# Mutations in an antibody Fv designed against an LprI-like domain

The starting design is an antibody Fv modeled against a largely helical surface of a bacterial lysozyme inhibitor LprI-like N-terminal domain-containing protein. All structures and binding effects described here, however plausible, are computed rather than measured.

Target: MRFPMTASLSRGLSAALLTALAALPLTLHAQAGAACDPASTAAASRNACAVQAFQEADTALNIRYLDVMQQLPQGKRTGLRHDQNGWIKGRTARCKAATRDSETQPEGPRLYHDCLTAATQERMQALERWLQH

Starting design: VH: EVQLVESGGGLVQPGGSLRLSCAASGFTSKKGSTHWVRQAPGKGLEWVGAIYPGNGNTNYADSVKGRFTISADTSKNTAYLQMNSLRAEDTAVYYCARPDPKNKFLEFAYWGQGTLVTVSS VL: DIQMTQSPSSLSASVGDRVTITCRASQVLNKVVAWYQQKPGKAPKLLIYANFKLQSGVPSRFSGSGSGTDFTLTISSLQPEDFATYYCQQIDPDGWTFGQGTKVEIK

The predicted pose of the binder on its target:
């Protein structure tokens, strides 16, 4: 699940365009469609919460990745960059495969993003091993 | 209270040298990086370089490589920017900046007030 | 060439307006974006770190968001003290890159 309308909202950056966008419902936050309400059991809200949790985990991983890169000798940085980029693509492929049977169900986006979050949290330890050489 | 204070700015001729200091108080200099950022009059922010005190690594923008050197004296909580072979385009306010040492985030939570370097013949 | 392209370069707005400033990164992967406010004669001030997190002491009308290559700073209801220049920053071990800045002026 993606944010399909973010670019459209950014084109309305002028005060007049922002005023026009302010008249529209908040549904222009397109990827989630709904707000994350932790107390809600509605599928759309639970999906939105799972997307938010993944964004937080992914941001934490990216920060740790950059911190590790800064500690590495310059000659090792290209290797870690390629390893991280490949890992990200592999994370996507694994989680799509792991949640394929639920893809069309109301909880599909949540299960997919829960997979991404778990894989992302697991990756943190692998990054640490790059500093142990 | 955490503070960063730059000093050492002034007027210098092209080809000259100048050393800036960034004195930190309320920090431990053993963990956080120190960055130098400059801003030419009327222009945007430009990152200049950094020192990472954990391993002593330095990094520089291409525009200053070979001319500028960053160092640190951890016993004085002070970082230095040695600027050699100065050019007119090096004229700017020079800021030092640091991440918050109490967390893992790398964004510049603390800034000094800046010191002006003018390179003019 | 990994650059942060910030837009608009300037805008005029009224007190109370919702303002959105955008930075586009050249690649999706491994982006950590910060937002800074700078007033004339002053050092920059960190507003948003880690893409989304509000720095301590920053009013809640400021928020950061991002998707793919596009990152935004939103001021939900512009106040008189918000007229300033705003910079985004990408953090990269091989270079730290600021956007060119967005000047927010009173209309």
């Amino acid at each position: 699940m993606r944010f399909p309308m973010t670019a459209s909202l950014s084109r309305g950056l002028s005060a007049a365009l922002l005023t026009a966008l302010a008249a529209l419902p908040l549904t222009l936050h397109a990827q989630a469609g709904a707000a994350c309400d932790p107390a809600s059991t509605a599928a759309a809200s639970r999906n939105a919460c799972a997307v938010q949790a993944f964004q937080e985990a992914d941001t934490a991983l990216n920060i740790r990745y950059l911190d590790v890169m800064q500690q590495l000798p310059q000659g090792k940085r290209t290797g870690l960059r390629h390893d991280q980029n490949g890992w990200i693509k592999g994370r996507t492929a694994r989680c799509k495969a792991a949640t394929r049977d639920s893809e069309t169900q109301p909880e599909g986006p949540r299960l997919y993003h829960d997979c991404l979050t778990a894989a992302t949290q697991e990756r943190m330890q692998a990054l640490e091993r790059w500093l142990q050489h | 209270e955490v503070q960063l204070v730059e000093s050492g700015g002034g007027l210098v001729q092209p080809g000259g040298s100048l050393r800036l200091s960034c004195a930190a108080s309320g920090f431990t200099s053993k963990k956080g990086s120190t960055h130098w950022v400059r801003q030419a009059p009327g222009k945007g922010l430009e990152w200049v370089g950094a020192i990472y005190p954990g391993n002593g690594n330095t990094n520089y923008a291409d525009s200053v490589k070979g001319r500028f050197t960053i160092s640190a004296d951890t016993s004085k909580n002070t970082a230095y920017l040695q600027m050699n072979s100065l050019r007119a385009e090096d004229t700017a306010v020079y800021y030092c900046a640091r991440p918050d040492p109490k967390n893992k985030f790398l964004e510049f939570a603390y800034w000094g007030q800046g010191t002006l370097v003018t390179v003019s013949s | 060439d990994i650059q942060m392209t910030q837009s608009p370069s300037s805008l005029s707005a009224s007190v109370g307006d919702r303002v959105t400033i955008t930075c586009r990164a050249s690649q999706v992967l491994n982006k950590v974006v910060a937002w800074y406010q700078q007033k004339p004669g002053k050092a920059p001030k960190l507003l948003i770190y880690a893409n989304f997190k509000l720095q301590s002491g920053v009013p809640s009308r400021f928020s950061g968001s991002g998707s793919g290559t596009d990152f935004t700073l939103t001021i939900s209801s512009l106040q008189p003290e918000d007229f300033a220049t705003y910079y985004c920053q990408q953090i990269d071990p091989d270079g730290w890159t600021f956007g060119q800045g967005t000047k927010v002026e009173i209309k």

Numbering is sequential along each chain. Binder residues are marked VH or VL, and unmarked residues are the target's.

VH Phe105 rests on Ile63, while VH Leu106 and VL Val32, Ile91 and Pro93 gather around Leu66. VH Tyr52 lies against Gln70, and VL Leu29 and Asn30 meet Asn85 and Tyr65, respectively. VH Asn55 hydrogen-bonds to the Gln71 backbone and VL Asn51 to Thr59, and VL Asp94 forms salt bridges with Arg77 and Arg81. Each design is made from, and compared with, the best so far, called the template.

## 1. VL p.Pro93Glu

The mutation modeled here is VL p.Pro93Glu, and it appears to enhance binding. In CDR-L3, proline's packing against Leu66 and Met69 gives way to a salt bridge with Arg81. The binder shifts, loosening VL Leu29 from Asn85 and VL Val32 from Asn62 and Leu66, but the charge pairing may outweigh these losses. This design becomes the template.

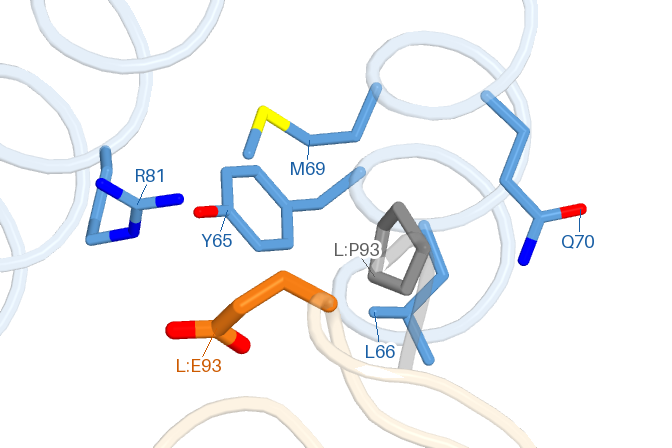
VL p.Pro93Glu near Tyr65, Leu66, Met69 and Arg81, with the old side chain gray, the new one orange and target residues blue. Dashes in these pictures mark polar contacts in a single prediction; some don't hold up in repeat predictions, and the text doesn't count them.

## 2. VL p.Leu29Gly

Set against the template, VL p.Leu29Gly is predicted to bind more weakly. This CDR-L1 leucine now lies against Ile88, whereas glycine makes no lasting contact and the pose moves. Lost hydrophobic packing and a more flexible loop are plausible causes. Leucine stays.

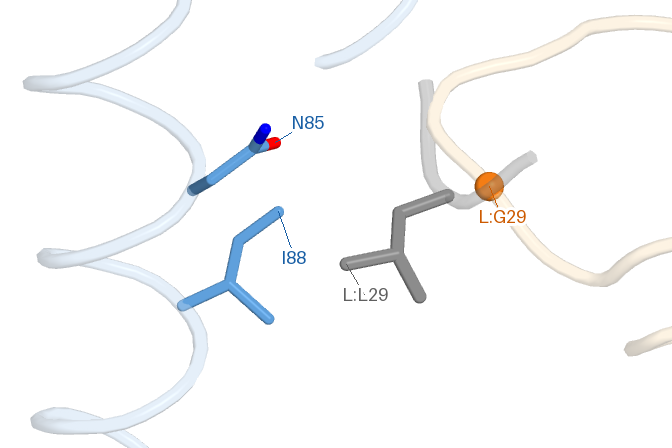
VL p.Leu29Gly beside Asn85 and Ile88.

## 3. VL p.Phe52Ile

The VL p.Phe52Ile variant roughly keeps its predicted affinity. The CDR-L2 ring lies on Glu56 and Thr59, contacts that isoleucine does not sustain. As the binder resettles, VL Asn30 loses Tyr65 and Asn85, while VL Glu93 reaches Tyr65 and the VL Asp92 backbone hydrogen-bonds to Gln70. These exchanges may cancel out, and the template stands.

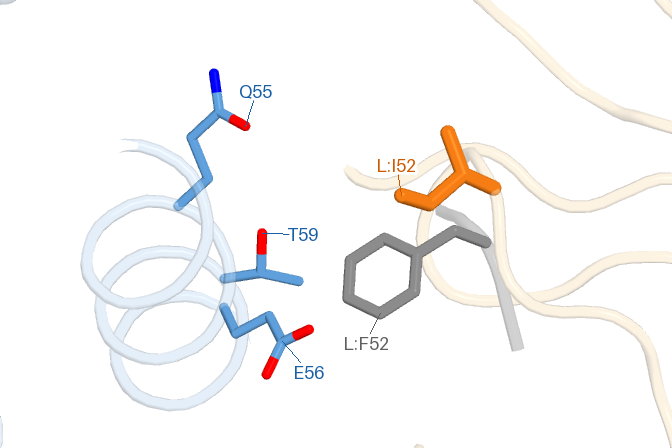
VL p.Phe52Ile beside Gln55, Glu56 and Thr59.

## 4. VL p.Asp92Pro

Once VL p.Asp92Pro is made, the modeled interaction remains about as strong. The CDR-L3 aspartate only grazes Leu66 and Gln70; with proline, the backbone hydrogen-bonds to Gln70. Again the pose shifts, and VL Glu93 engages Tyr65 as VL Asn30 releases Tyr65 and Asn85, apparently an even trade. Proline is not adopted.

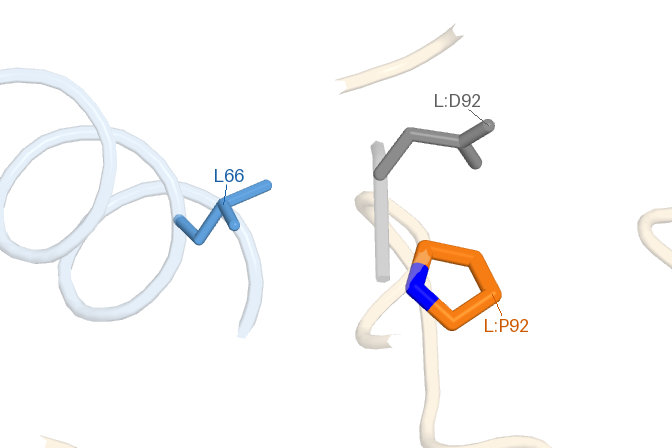
VL p.Asp92Pro beside Leu66.

## 5. VH p.Ser33Met + VL p.Lys53Tyr

VH p.Ser33Met + VL p.Lys53Tyr performs better than the template in the prediction. Neither original residue holds a stable contact. The long, flexible methionine reaches from CDR-H1 to Gln70, and the CDR-L2 tyrosine brushes Glu56. In the adjusted pose, VL Glu93 packs against and hydrogen-bonds to Tyr65, while VL Val32 leaves Ile63 and VL Phe52 leaves Thr59. Neither mutation can be credited alone, and both are carried forward.

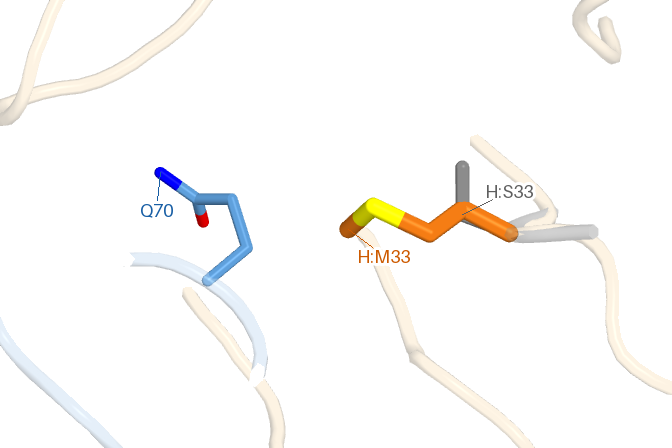
VH p.Ser33Met beside Gln70, with the old binder superposed on the new pose.

## 6. VH p.Thr58Phe

Modeling VH p.Thr58Phe suggests enhanced binding. The CDR-H2 threonine has no persistent target contact, and phenylalanine only skims Gln74. The pose changes, but so light a contact does not explain the gain. Phenylalanine joins the template.

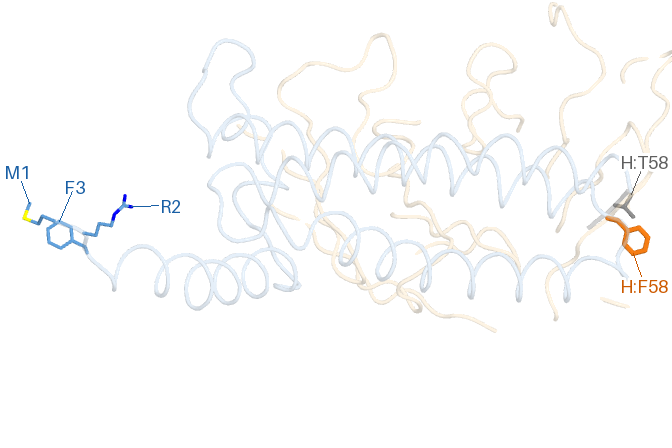
VH p.Thr58Phe with Met1, Arg2 and Phe3.

## 7. VH p.Tyr52Arg + VH p.Phe105Pro

Relative to the template, VH p.Tyr52Arg + VH p.Phe105Pro is expected to bind more tightly. In CDR-H2, arginine gives up tyrosine's hydrogen bond to Gln71 but still lies against it, and adds a salt bridge with Asp67. In CDR-H3, proline preserves the Ile63 contact and also meets Asp67.

VH Leu106 and VL Val32 gain Ile63 and VL Leu29 gains Ile88, although VL Glu93 loses its Arg81 salt bridge. Charge complementarity and closer packing may both help, but the mutations' shares cannot be separated. Both are retained.

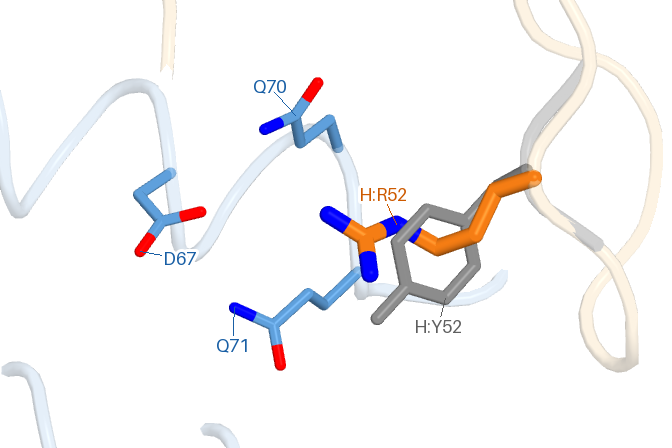
VH p.Tyr52Arg beside Asp67, Gln70 and Gln71, with the old binder superposed on the new pose.

## 8. VH p.Met33Ala

The VH p.Met33Ala variant retains about the same computed affinity. Alanine loses methionine's contact with Gln70, which suggests that this packing contributes little in the current template. Methionine nevertheless remains.

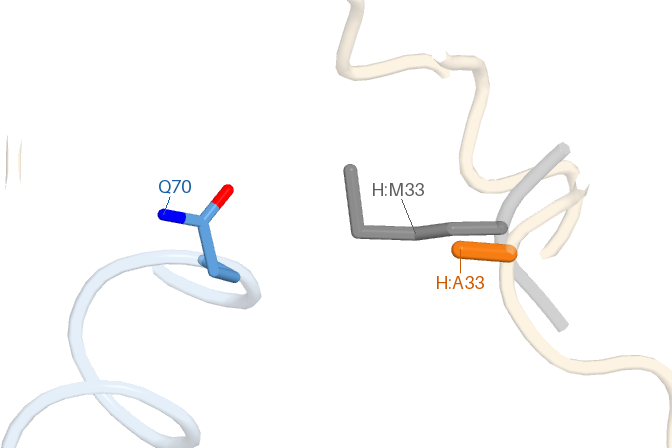
VH p.Met33Ala beside Gln70.

## 9. VL p.Ala50Phe

With VL p.Ala50Phe in place, the predicted interaction is severely undermined. The small CDR-L2 alanine lightly touches Thr59 and Ile63. Phenylalanine packs against Ile63, but the binder moves: VH Asn55 loses Gln71, VH Pro105 loses Asp67 and VL Leu29 loses Ile88, even as VL Glu93 regains Arg81. The ring probably needs more room than this site offers, and alanine is kept.

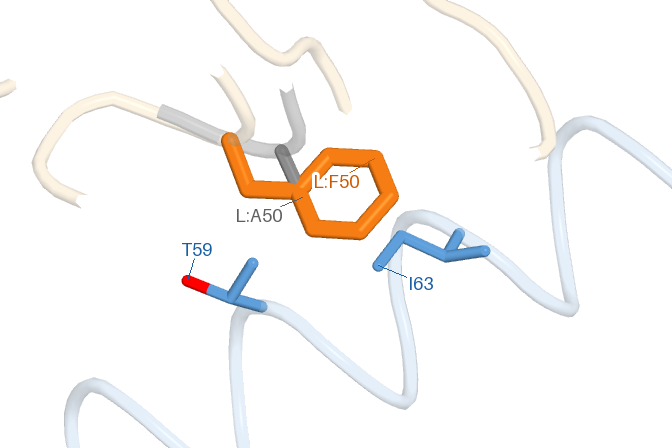
VL p.Ala50Phe beside Thr59 and Ile63.

## 10. VL p.Asp92Val

VL p.Asp92Val fares worse than the template in modeled binding. Both side chains merely graze Leu66, so the effect seems indirect. The neighboring VL Glu93 trades Tyr65 for Arg81 and VL Leu29 leaves Ile88; new bonds from VL Asp94 to Arg77 and VH Asn55 to the Gln70 backbone apparently do not compensate. Since proline is tolerated here in design 4, on an earlier template, loop shape may matter more than charge. Aspartate stays.

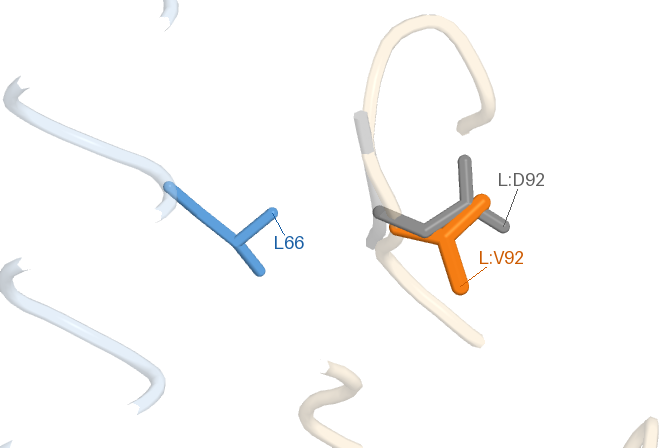
VL p.Asp92Val beside Leu66.

## 11. VL p.Lys31Asn

The model of VL p.Lys31Asn points to greatly impaired binding. The CDR-L1 lysine hydrogen-bonds to Asn62 through its backbone, and the variant cannot be placed reliably on the target. Asparagine could in principle make the same bond, so the contacts leave the loss unexplained. Lysine is retained.

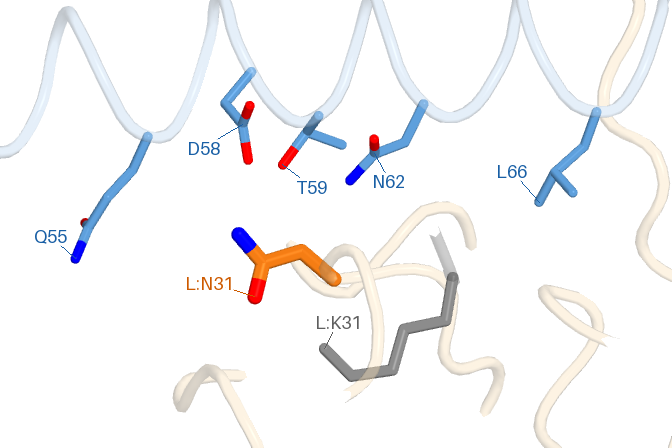
VL p.Lys31Asn near Asp58, Thr59 and Asn62, with the variant superposed on the template's pose.

## 12. VL p.Asn30Gln + VL p.Glu93Ile

Compared with the template, VL p.Asn30Gln + VL p.Glu93Ile is predicted to bind far more weakly. The longer CDR-L1 glutamine spreads over Asn62, Tyr65, Gln84 and Ile88 but lacks asparagine's hydrogen bond to Asn85. Isoleucine meets Met69, Gln70 and Arg77 but abandons Tyr65. Broader packing seems a poor substitute for these hydrogen bonds, though either mutation could be responsible. Neither is kept.

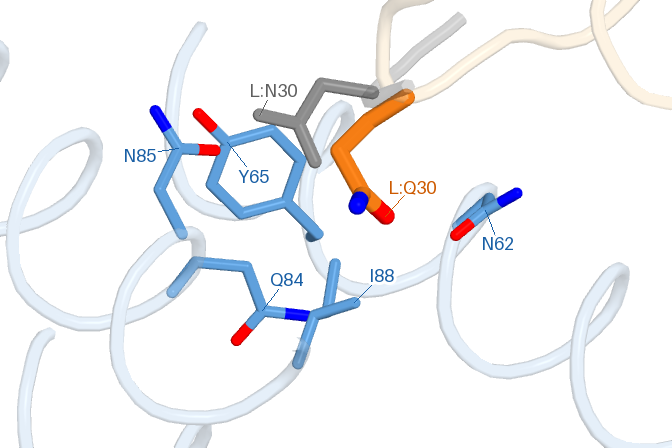
VL p.Asn30Gln among Asn62, Tyr65, Gln84, Asn85 and Ile88.

## 13. VL p.Leu29Ile + VL p.Tyr53Gly

The VL p.Leu29Ile + VL p.Tyr53Gly variant largely keeps its expected affinity. Isoleucine preserves the hydrophobic contact with Ile88, unlike glycine in design 2. Removing the tyrosine costs only a glancing contact with Glu56, and VL Asn51 gains packing against Thr59. The template is unchanged.

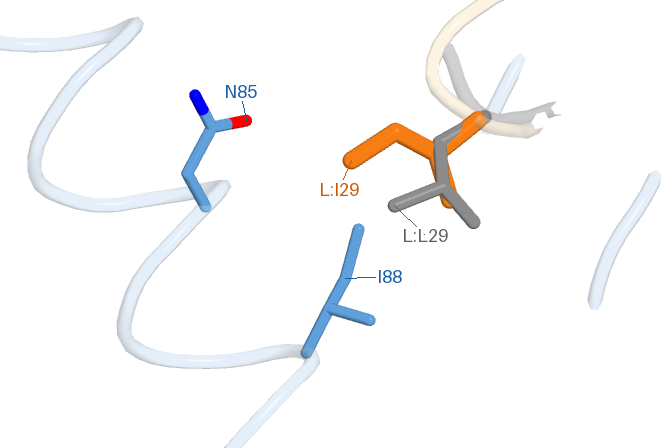
VL p.Leu29Ile beside Asn85 and Ile88.

## 14. VL p.Glu93Val

After VL p.Glu93Val, the computed interaction is sharply weakened. Valine keeps Met69 but loses both the packing and the hydrogen bond with Tyr65. VH Pro105 also leaves Asp67, while VL Asp94 pairs with Arg81. Consistent with designs 1 and 12, this position seems to prefer a long, acidic side chain to a nonpolar one. Glutamate remains.

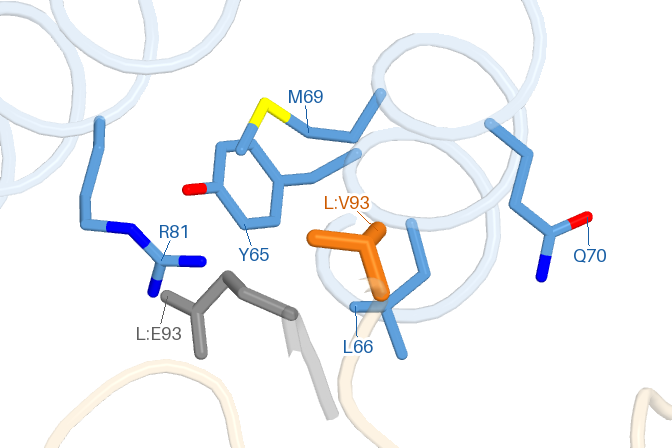
VL p.Glu93Val near Tyr65, Leu66, Met69 and Arg81.

## 15. VH p.Leu106Arg

VH p.Leu106Arg performs far worse than the template in predicted binding. The CDR-H3 leucine covers Ile63 and Leu66, whereas arginine holds only Leu66. The pose shifts, parting VH Arg52 from Asp67 and Gln71 and VH Met33 from Gln70, although VL Glu93 and Asp94 both pair with Arg81. A long, charged side chain probably suits this hydrophobic patch poorly. Leucine is kept.

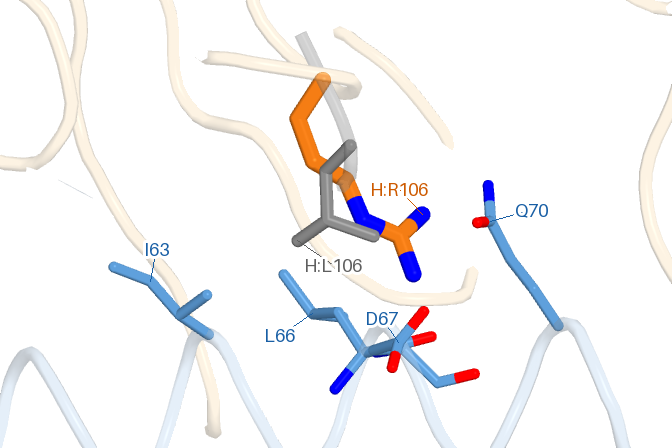
VH p.Leu106Arg beside Ile63, Leu66, Asp67 and Gln70.

## 16. VL p.Tyr53Val

As modeled, VL p.Tyr53Val leaves binding essentially unaffected. The faint Glu56 contact disappears, the binder shifts and VL Asn51 settles against Thr59. As in design 13, the ring seems dispensable. The template stands.

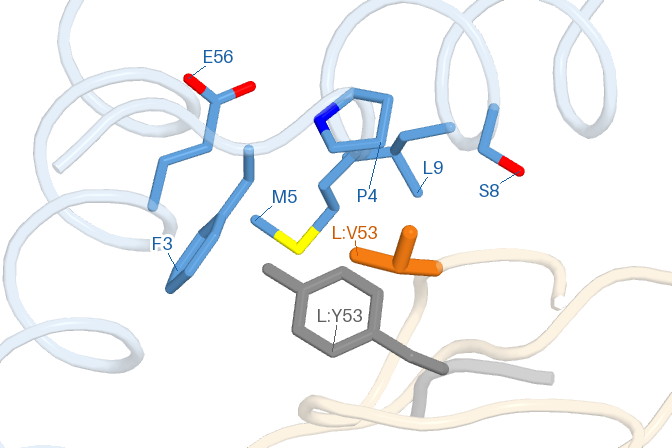
VL p.Tyr53Val with Glu56 and the N-terminal residues Phe3, Pro4, Met5, Ser8 and Leu9.

## The final design and the target's preferences

The best overall is design 7, which carries VH p.Ser33Met + p.Tyr52Arg + p.Thr58Phe + p.Phe105Pro and VL p.Lys53Tyr + p.Pro93Glu. Its interface is confidently modeled, and its predicted binding is far better than the starting design's.

Final design: VH: EVQLVESGGGLVQPGGSLRLSCAASGFTSKKGMTHWVRQAPGKGLEWVGAIRPGNGNFNYADSVKGRFTISADTSKNTAYLQMNSLRAEDTAVYYCARPDPKNKPLEFAYWGQGTLVTVSS VL: DIQMTQSPSSLSASVGDRVTITCRASQVLNKVVAWYQQKPGKAPKLLIYANFYLQSGVPSRFSGSGSGTDFTLTISSLQPEDFATYYCQQIDEDGWTFGQGTKVEIK

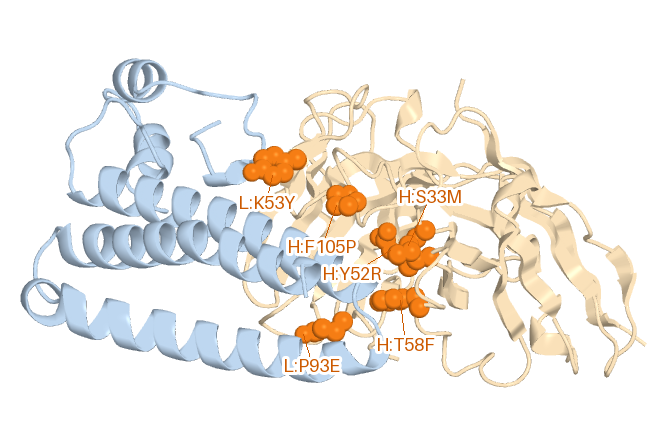
The final complex, with the target pale blue, the binder pale orange and side chains that differ from the start as orange spheres.

The predictions favor hydrophobic cover for Ile63 and Leu66 from leucine at VH 106, and for Ile88 from leucine or isoleucine at VL 29. Around these contacts, they favor glutamate at VL 93 to engage Tyr65, and the combination of VH Arg52 and Pro105 at Asp67. VL Lys31 and VH Phe58 are also preferred, for reasons the contacts do not reveal, while VL Asn30 supplies a hydrogen bond to Asn85 whose value is not isolated.

VH 33 and VL 52 and 53 tolerate the smaller residues tried. The predictions disfavor bulk at VL 50, arginine at VH 106, glycine at VL 29, asparagine at VL 31 and valine at VL 92 or 93. Salt bridges to Arg77 or Arg81 do not appear to make up for lost contacts with Tyr65, Asp67 or the hydrophobic patches.